The target is a winged helix-turn-helix transcriptional regulator from Alphaproteobacteria.

Target sequence: MPNAIRLLATLADPTRAAILDRLRTGPASVSDLVALLPISQPAVSQQLARLREDGLVTAKVQGARRIYQIDPAGFGPLRAWLSRFWETNLDAFRQAAEDDASQAASRGPVQPPACPVPPPEKRQDP

Starting antibody Fv, with heavy (H:) and light (L:) chains each numbered sequentially: VH: QVQLVQSGAEVKKPGASVKVSCKASGYNFDNDRAHWVRQAPGQGLEWMGYIQLIDGITKYNEKFKGKATMTSDTSASTAYMELSSLRSDDTAVYYCARRDIWSPEYKVYWGQGTTVTVSS VL: DIVMTQSPSTLSASVGDRVTITCKASQSIFDYLAWYQQKPGKAPKLLISDASKLQSGVPSRFSGSGSGTEFTLTISSLQPDDFATYFCQQYFMYPFTFGQGTKLEIK

Predicted structure:
């Protein structure tokens, strides 16, 4: 619980969110991020340091460049918290649909709310 | 090809400190994390934390904060773990392990382990 | 912390037997689960990752299955080299945690 809230606070920063959104699709260097995002190189570098310290991002050296990627285990608390929340809502929704089906036996079905379940993916973080 | 060679066994008295080393060969030290894992006699494995050797960033299991201190020397391709204020329940085998987070294949390489015995 | 609970703690079996070891996580870890083999005096050896992905050089008699909170390691026909202690480990989130181990002994 507290770790998930700390992760949400980290993601609330627009610069960190933009960096993480780019890294979601694959590894990137500082220059790749600066070229893509309307933010300065010092801002990118500062936020990357913060993300590494939080365990959300890791780095490696490739030639003369430093390349960054997501550390999926750093997001575990948020994924676990969301998964529990969503599982609870799905159970409540399923129960409501079963109750409605019992009552609507003389009418048509009721359309469920549009709140998709996050997929249980093997590689949620690349 | 990838080898993690750890320092030899240590016998210490309560209250002392010990520093275990883990030297890597056959891999790029800059790209990996050195993990430390403890196994007390007749017991299971406990993850202690990691150090990212390129920049010294650490992550500790809360259980071992204040007991363990992880450092690295990138010029020597070596990770270190120091245990302070040793007690008899710190007697265990301490492993270093490397996980290549950049490989699409999940791989873990283990050192041979370092036995630390704490007795009066 | 995610608690990993293995069963059984000790398993006696004969060469040629099919054995199954189970591992239960205290919350969903999706498929971020590894199985290790450890012999006395030796470091753990990785057998299976991602719940079911057999590691290079590991005999095909080893297999893993499961997702979410329940996982199994199966050895289809025990060989003498398979008598060891087996651990599951989650790498879904920090701190990484191990099961307490299952010692597989010759009957």
């Amino acid at each position: 619980m507290p770790n998930a809230i700390r992760l949400l606070a980290t993601l609330a920063d627009p610069t960190r969110a933009a960096i993480l959104d780019r890294l979601r699709t694959g590894p990137a260097s500082v220059s790749d991020l600066v070229a893509l995002l309307p933010i300065s190189q010092p801002a990118v570098s500062q936020q990357l340091a913060r993300l590494r310290e939080d365990g959300l991002v890791t780095a490696k050296v490739q030639g003369a460049r430093r390349i960054y990627q997501i550390d999926p285990a750093g997001f575990g608390p948020l994924r676990a918290w969301l998964s529990r929340f969503w599982e609870t809502n799905l159970d409540a929704f399923r129960q409501a649909a079963e109750d409605d089906a019992s009552q609507a036996a003389s009418r048509g079905p009721v359309q469920p709310p549009a709140c998709p379940v996050p997929p249980p993916e093997k590689r949620q973080d690349p | 090809q990838v080898q993690l060679v750890q320092s030899g066994a240590e016998v210490k008295k309560p209250g002392a400190s010990v520093k275990v080393s883990c030297k890597a060969s056959g891999y790029n030290f800059d790209n990996d994390r050195a993990h430390w894992v403890r196994q007390a006699p007749g017991q299971g494995l406990e993850w202690m934390g990691y150090i990212q050797l390129i920049d010294g960033i650490t992550k500790y299991n809360e259980k071992f904060k204040g007991k363990a201190t992880m450092t690295s020397d990138t010029s020597a391709s070596t990770a270190y773990m120091e245990l302070s204020s040793l007690r008899s329940d710190d007697t265990a085998v301490y492993y270093c392990a490397r996980r290549d987070i950049w490989s699409p294949e999940y791989k873990v390489y283990w050192g041979q382990g370092t036995t630390v015995t704490v007795s009066s | 912390d995610i608690v990993m609970t293995q069963s059984p703690s000790t398993l006696s079996a004969s060469v040629g037997d099919r054995v199954t070891i189970t591992c239960k996580a205290s919350q969903s870890i999706f498929d971020y689960l590894a199985w290790y083999q450890q012999k006395p005096g030796k470091a753990p050896k990785l057998l299976i990752s991602d719940a079911s992905k057999l590691q290079s050089g590991v005999p095909s008699r080893f297999s893993g299955s499961g997702s979410g909170t329940e996982f199994t390691l199966t050895i289809s026909s025990l060989q003498p080299d398979d008598f060891a202690t087996y651990f599951c480990q989650q790498y879904f989130m920090y701190p990484f945690t191990f099961g307490q181990g299952t010692k597989l002994e010759i009957k």

All structures and binding outcomes here are predictions drawn from modeled interfaces, and none is a measurement.

The first design combines H:I57R and L:M93I. In the starting antibody, H:Ile57 of CDR-H2 rests against target Arg52 and Glu53, and L:Met93 of CDR-L3 against target Gly76 and Pro77. What follows for predicted binding is severe impairment. The model cannot place the variant reliably, so the starting antibody remains the parent, the best design so far. Repulsion between the new arginine and target Arg52 is plausible, as is a poor fit of the branched isoleucine, but the effects cannot be separated.

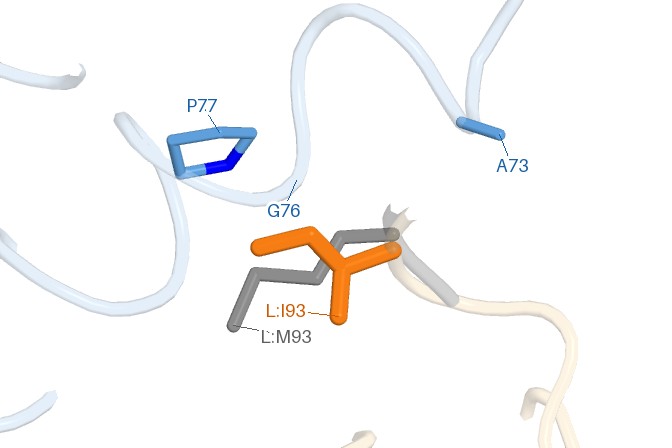
L:M93I near target Ala73, Gly76 and Pro77, with the old side chain gray, the new one orange and target residues blue. The close-ups each come from a single predicted structure, whose polar contacts are dashed; a bond that most other predictions lack is treated as absent in the text.

The next design pairs H:N31D with L:F30Y. H:Asn31 of CDR-H1 touches target Lys60 and hydrogen-bonds to the Val61 backbone, while L:Phe30 of CDR-L1 grazes target Arg79 and Ser83. The computed binding call is a gain, and this design becomes the parent. Yet H:Asp31 holds no persistent contact, and L:Tyr30 stays as peripheral as the phenylalanine. L:Gln27 also loses its hydrogen bond to target Arg84, and L:Phe92 its contact with target Ala80. The contacts do not explain the gain, although added negative charge near target Lys60 may contribute.

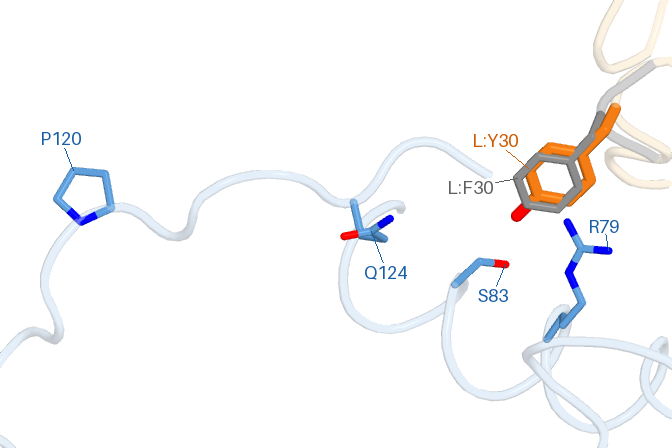
L:F30Y with target Arg79, Ser83, Pro120 and Gln124.

H:I57D puts a carboxylate where the parent's isoleucine lies against target Arg52. In predicted binding, the variant underperforms the parent and is set aside. H:Asp57 keeps the contact and even forms a salt bridge with that arginine. The ion pair may not repay the cost of stripping water from the aspartate, a cost that a nonpolar side chain largely avoids.

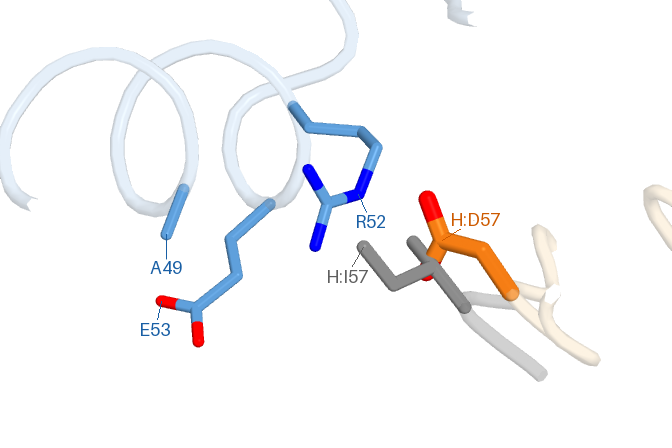
H:I57D with target Ala49, Arg52 and Glu53.

H:W102E replaces a CDR-H3 tryptophan that covers target Pro27 and the strand residues Thr58, Ala59, Lys60, Ile67, Tyr68 and Gln69. On this prediction, the substitution would make binding much weaker, and the parent stands. No dependable bound arrangement emerges. A small, charged side chain probably cannot replace the broad ring system on this surface, even with target Lys60 nearby.

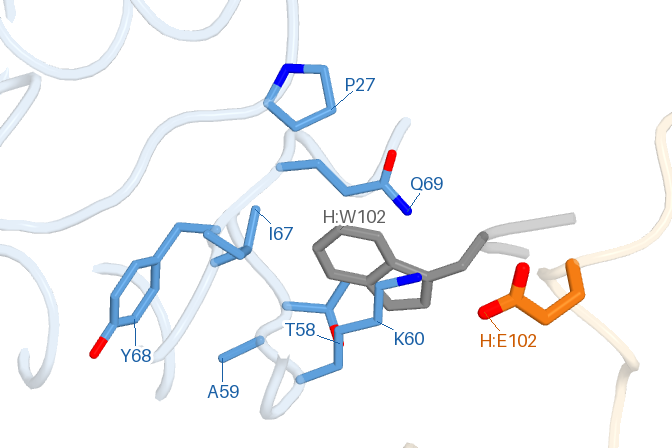
H:W102E laid onto the parent's pose, with target residues including Pro27, Lys60, Ile67 and Gln69.

The binder is next changed by H:W102F, at the same tryptophan spanning target Pro27 and the strands. The expected result is essentially no net effect on binding, and tryptophan stays. H:Phe102 packs against only Lys60 and Gln69 of the target. A nonpolar aromatic ring apparently supplies much of what this site needs, even with a smaller footprint.

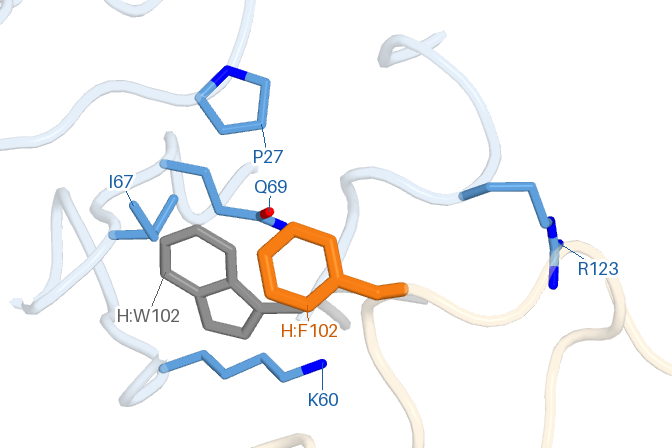
H:W102F, with the parent laid onto the new pose, near target Pro27, Lys60, Ile67, Gln69 and Arg123.

H:R33H alters a CDR-H1 arginine that, in the parent, hydrogen-bonds to the backbone of target Val57 and forms a salt bridge with target Asp71. The predicted binding call is a gain, and the substitution is carried forward. H:His33 gives up those interactions to lie against target Thr58 and hydrogen-bond to it. Elsewhere, H:Gln52 gains a hydrogen bond to target Arg52, and H:Asp55 a salt bridge with target Arg66. The compact ring may let the neighboring CDR-H2 settle more favorably, outweighing the lost ion pair.

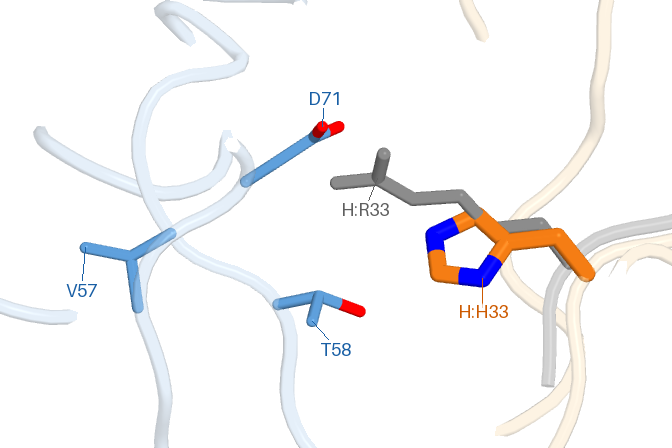
H:R33H with target Val57, Thr58 and Asp71.

H:I54L moves the branch point of a CDR-H2 side chain that touches target Ala59, Lys60, Val61 and Arg66. The variant's modeled binding parallels that of the parent, which is retained. H:Leu54 keeps these contacts except for Lys60, while L:Tyr32 now meets target Arg123 and hydrogen-bonds to its backbone. This strand surface seems to accept either aliphatic shape.

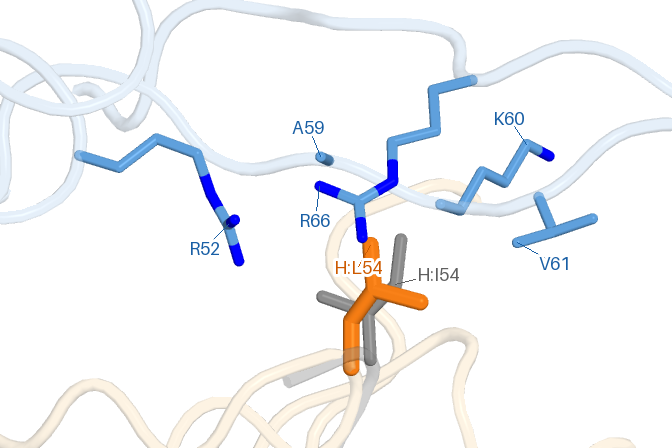
H:I54L with target Arg52, Ala59, Lys60, Val61 and Arg66.

H:W102H returns to the tryptophan that lies across target Pro27 and the strands bearing Lys60 and Gln69. On this prediction, binding would be far weaker, so the substitution is dropped. H:His102 touches only target Lys60, and the antibody shifts on the target. Since phenylalanine is tolerated and glutamate is not, histidine is probably too small and polar, despite being aromatic.

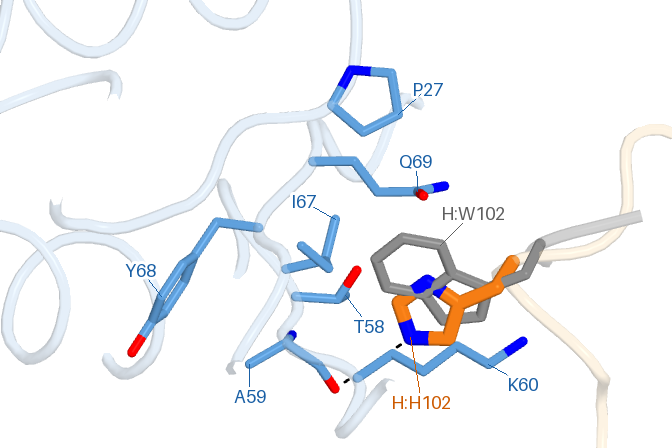
H:W102H with target residues including Pro27, Thr58, Lys60 and Gln69.

The binder is now changed by H:I101L and L:Y94K together. H:Ile101 of CDR-H3 contacts target Thr58 and uses its backbone to hydrogen-bond to target Gln69. L:Tyr94 of CDR-L3 hydrogen-bonds to target Asp71 and lies along Asp71, Ala73 and Gly74. What follows is a large predicted impairment, leaving the parent in place. The model finds no convincing complex. Lysine could in principle pair with target Asp71, but may be a poor replacement for the ring's packing; the leucine could also be responsible.

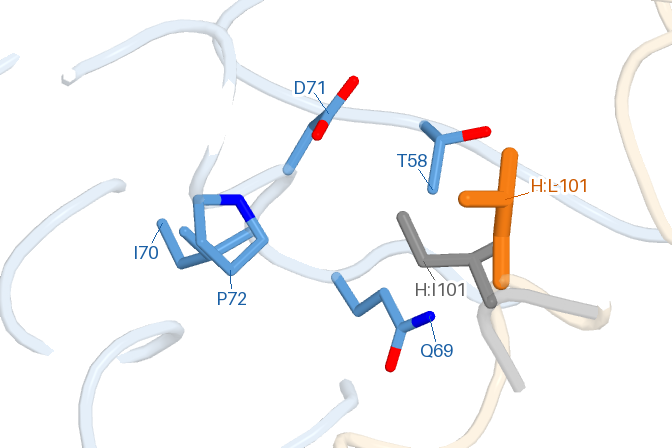
H:I101L laid onto the parent's pose, with target Thr58, Gln69, Ile70, Asp71 and Pro72.

L:Y32D replaces a CDR-L1 tyrosine that hydrogen-bonds to target Arg79. The computed binding call is no appreciable change, and tyrosine is kept. L:Asp32 only brushes that arginine, while H:Gln52 gains a hydrogen bond to the backbone of target Arg52. Aspartate may be too short to form a salt bridge here, with longer-range attraction or the new bond making up for the lost one.

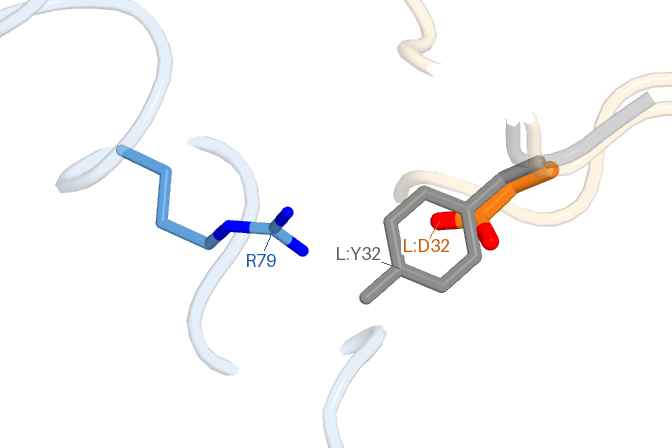
L:Y32D with target Arg79.

Another design joins H:Y50Q with H:I101Y. H:Tyr50 of CDR-H2 skims target Gly55 and Asp71, while H:Ile101 sits against target Thr58 and bonds through its backbone to target Gln69. In predicted binding, the variant underperforms the parent by a wide margin and is discarded. H:Gln50 has no lasting contact. H:Tyr101 keeps the backbone hydrogen bond, but neither it nor H:Trp102 packs against target Thr58. The bulky ring may unseat CDR-H3, although the loss of H:Tyr50 could matter too.

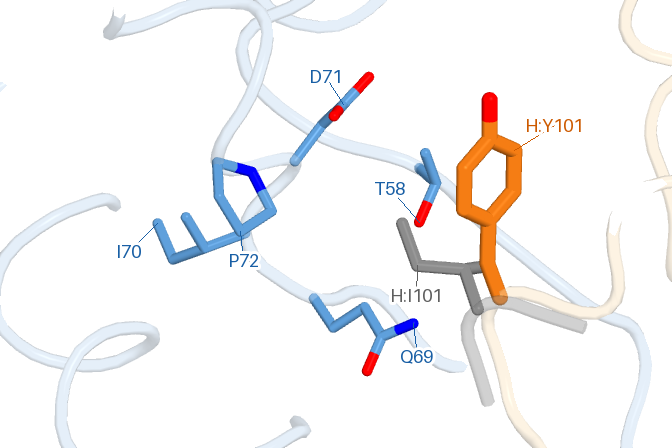
H:I101Y with target Thr58, Gln69, Ile70, Asp71 and Pro72.

H:I101M changes only that isoleucine, with its packing against target Thr58 and backbone bond to target Gln69. On this prediction, the substitution would make binding stronger, and the design becomes the parent. H:Met101 preserves both interactions and also reaches target Asp71, while H:Gln52 gains a hydrogen bond to the backbone of target Arg52. A longer, unbranched side chain can probably follow this surface without crowding its neighbors.

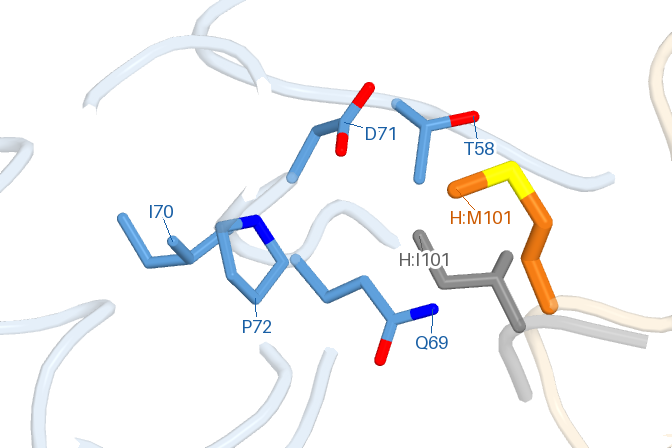
H:I101M with target Thr58, Gln69, Ile70, Asp71 and Pro72.

The binder is then changed by L:F96E, at a CDR-L3 phenylalanine resting on target Ala73. Severe impairment of binding is predicted, and the parent is unchanged. The variant cannot be positioned with confidence. The alanine's methyl group offers a carboxylate no partner, and nearby target Asp71 may repel it.

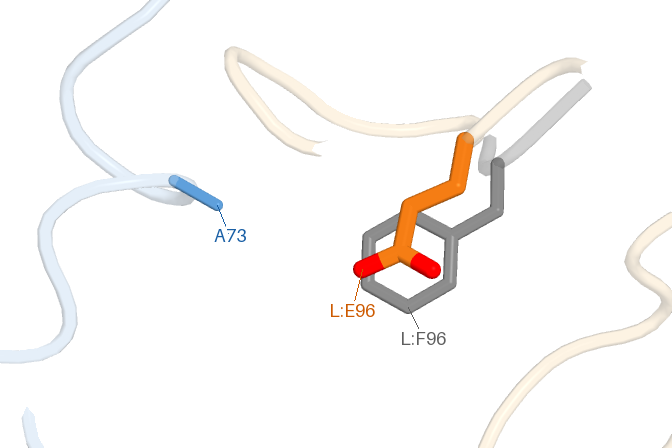
L:F96E with target Ala73.

H:D30L replaces a CDR-H1 aspartate in marginal contact with target Ala59. The predicted binding call is little or no change, so aspartate remains. H:Leu30 leans on target Val61, but H:Asp55 loses its salt bridge with target Arg66. The added packing and the lost ion pair may roughly cancel.

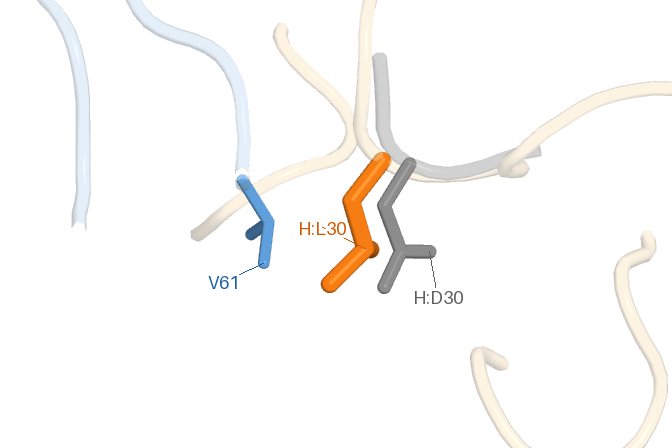
H:D30L with target Val61.

The best design of the series carries H:N31D, H:R33H, H:I101M and L:F30Y. Its interface is modeled with confidence, and its predicted binding ranks far above that of the starting antibody.

Final sequence: VH: QVQLVQSGAEVKKPGASVKVSCKASGYNFDDDHAHWVRQAPGQGLEWMGYIQLIDGITKYNEKFKGKATMTSDTSASTAYMELSSLRSDDTAVYYCARRDMWSPEYKVYWGQGTTVTVSS VL: DIVMTQSPSTLSASVGDRVTITCKASQSIYDYLAWYQQKPGKAPKLLISDASKLQSGVPSRFSGSGSGTEFTLTISSLQPDDFATYFCQQYFMYPFTFGQGTKLEIK

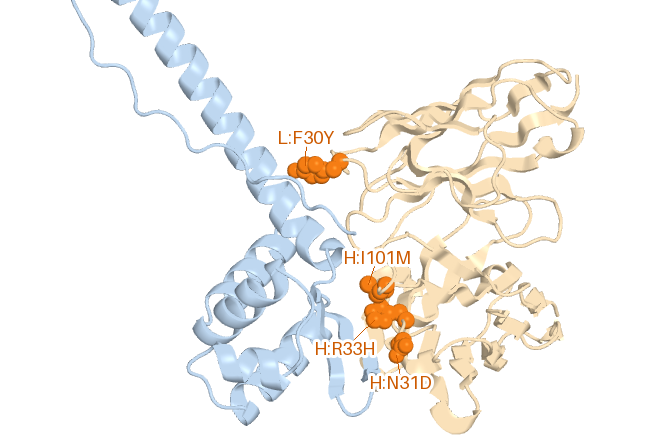
The whole final complex, with the target pale blue, the binder pale orange and side chains that differ from the start as orange spheres.

Against this target, the predictions favor hydrophobic coverage of the strands around Thr58, Lys60 and Gln69. That means tryptophan or phenylalanine at H:102, methionine in preference to isoleucine at H:101, and isoleucine or leucine at H:54. Histidine is favored over arginine at H:33, where it hydrogen-bonds to target Thr58. Alongside, H:Gln52 hydrogen-bonds to target Arg52 and H:Asp55 pairs with target Arg52 and Arg66, although neither binder position is varied. On the target's helical stretch from Ala73 to Arg79, the best model keeps the packing of L:Phe92, L:Met93, L:Tyr94 and L:Phe96, with the tyrosine also bonding to target Asp71. H:30 and L:32 appear more permissive.

The predictions disfavor glutamate or histidine at H:102, glutamate at L:96, and aspartate in place of isoleucine at H:57. On the less direct evidence of paired substitutions, they also caution against arginine at H:57, isoleucine at L:93, lysine at L:94, glutamine at H:50, and leucine or tyrosine at H:101. Where a nonpolar side chain already fits this target, they favor keeping that character, even when a charged replacement could form a salt bridge.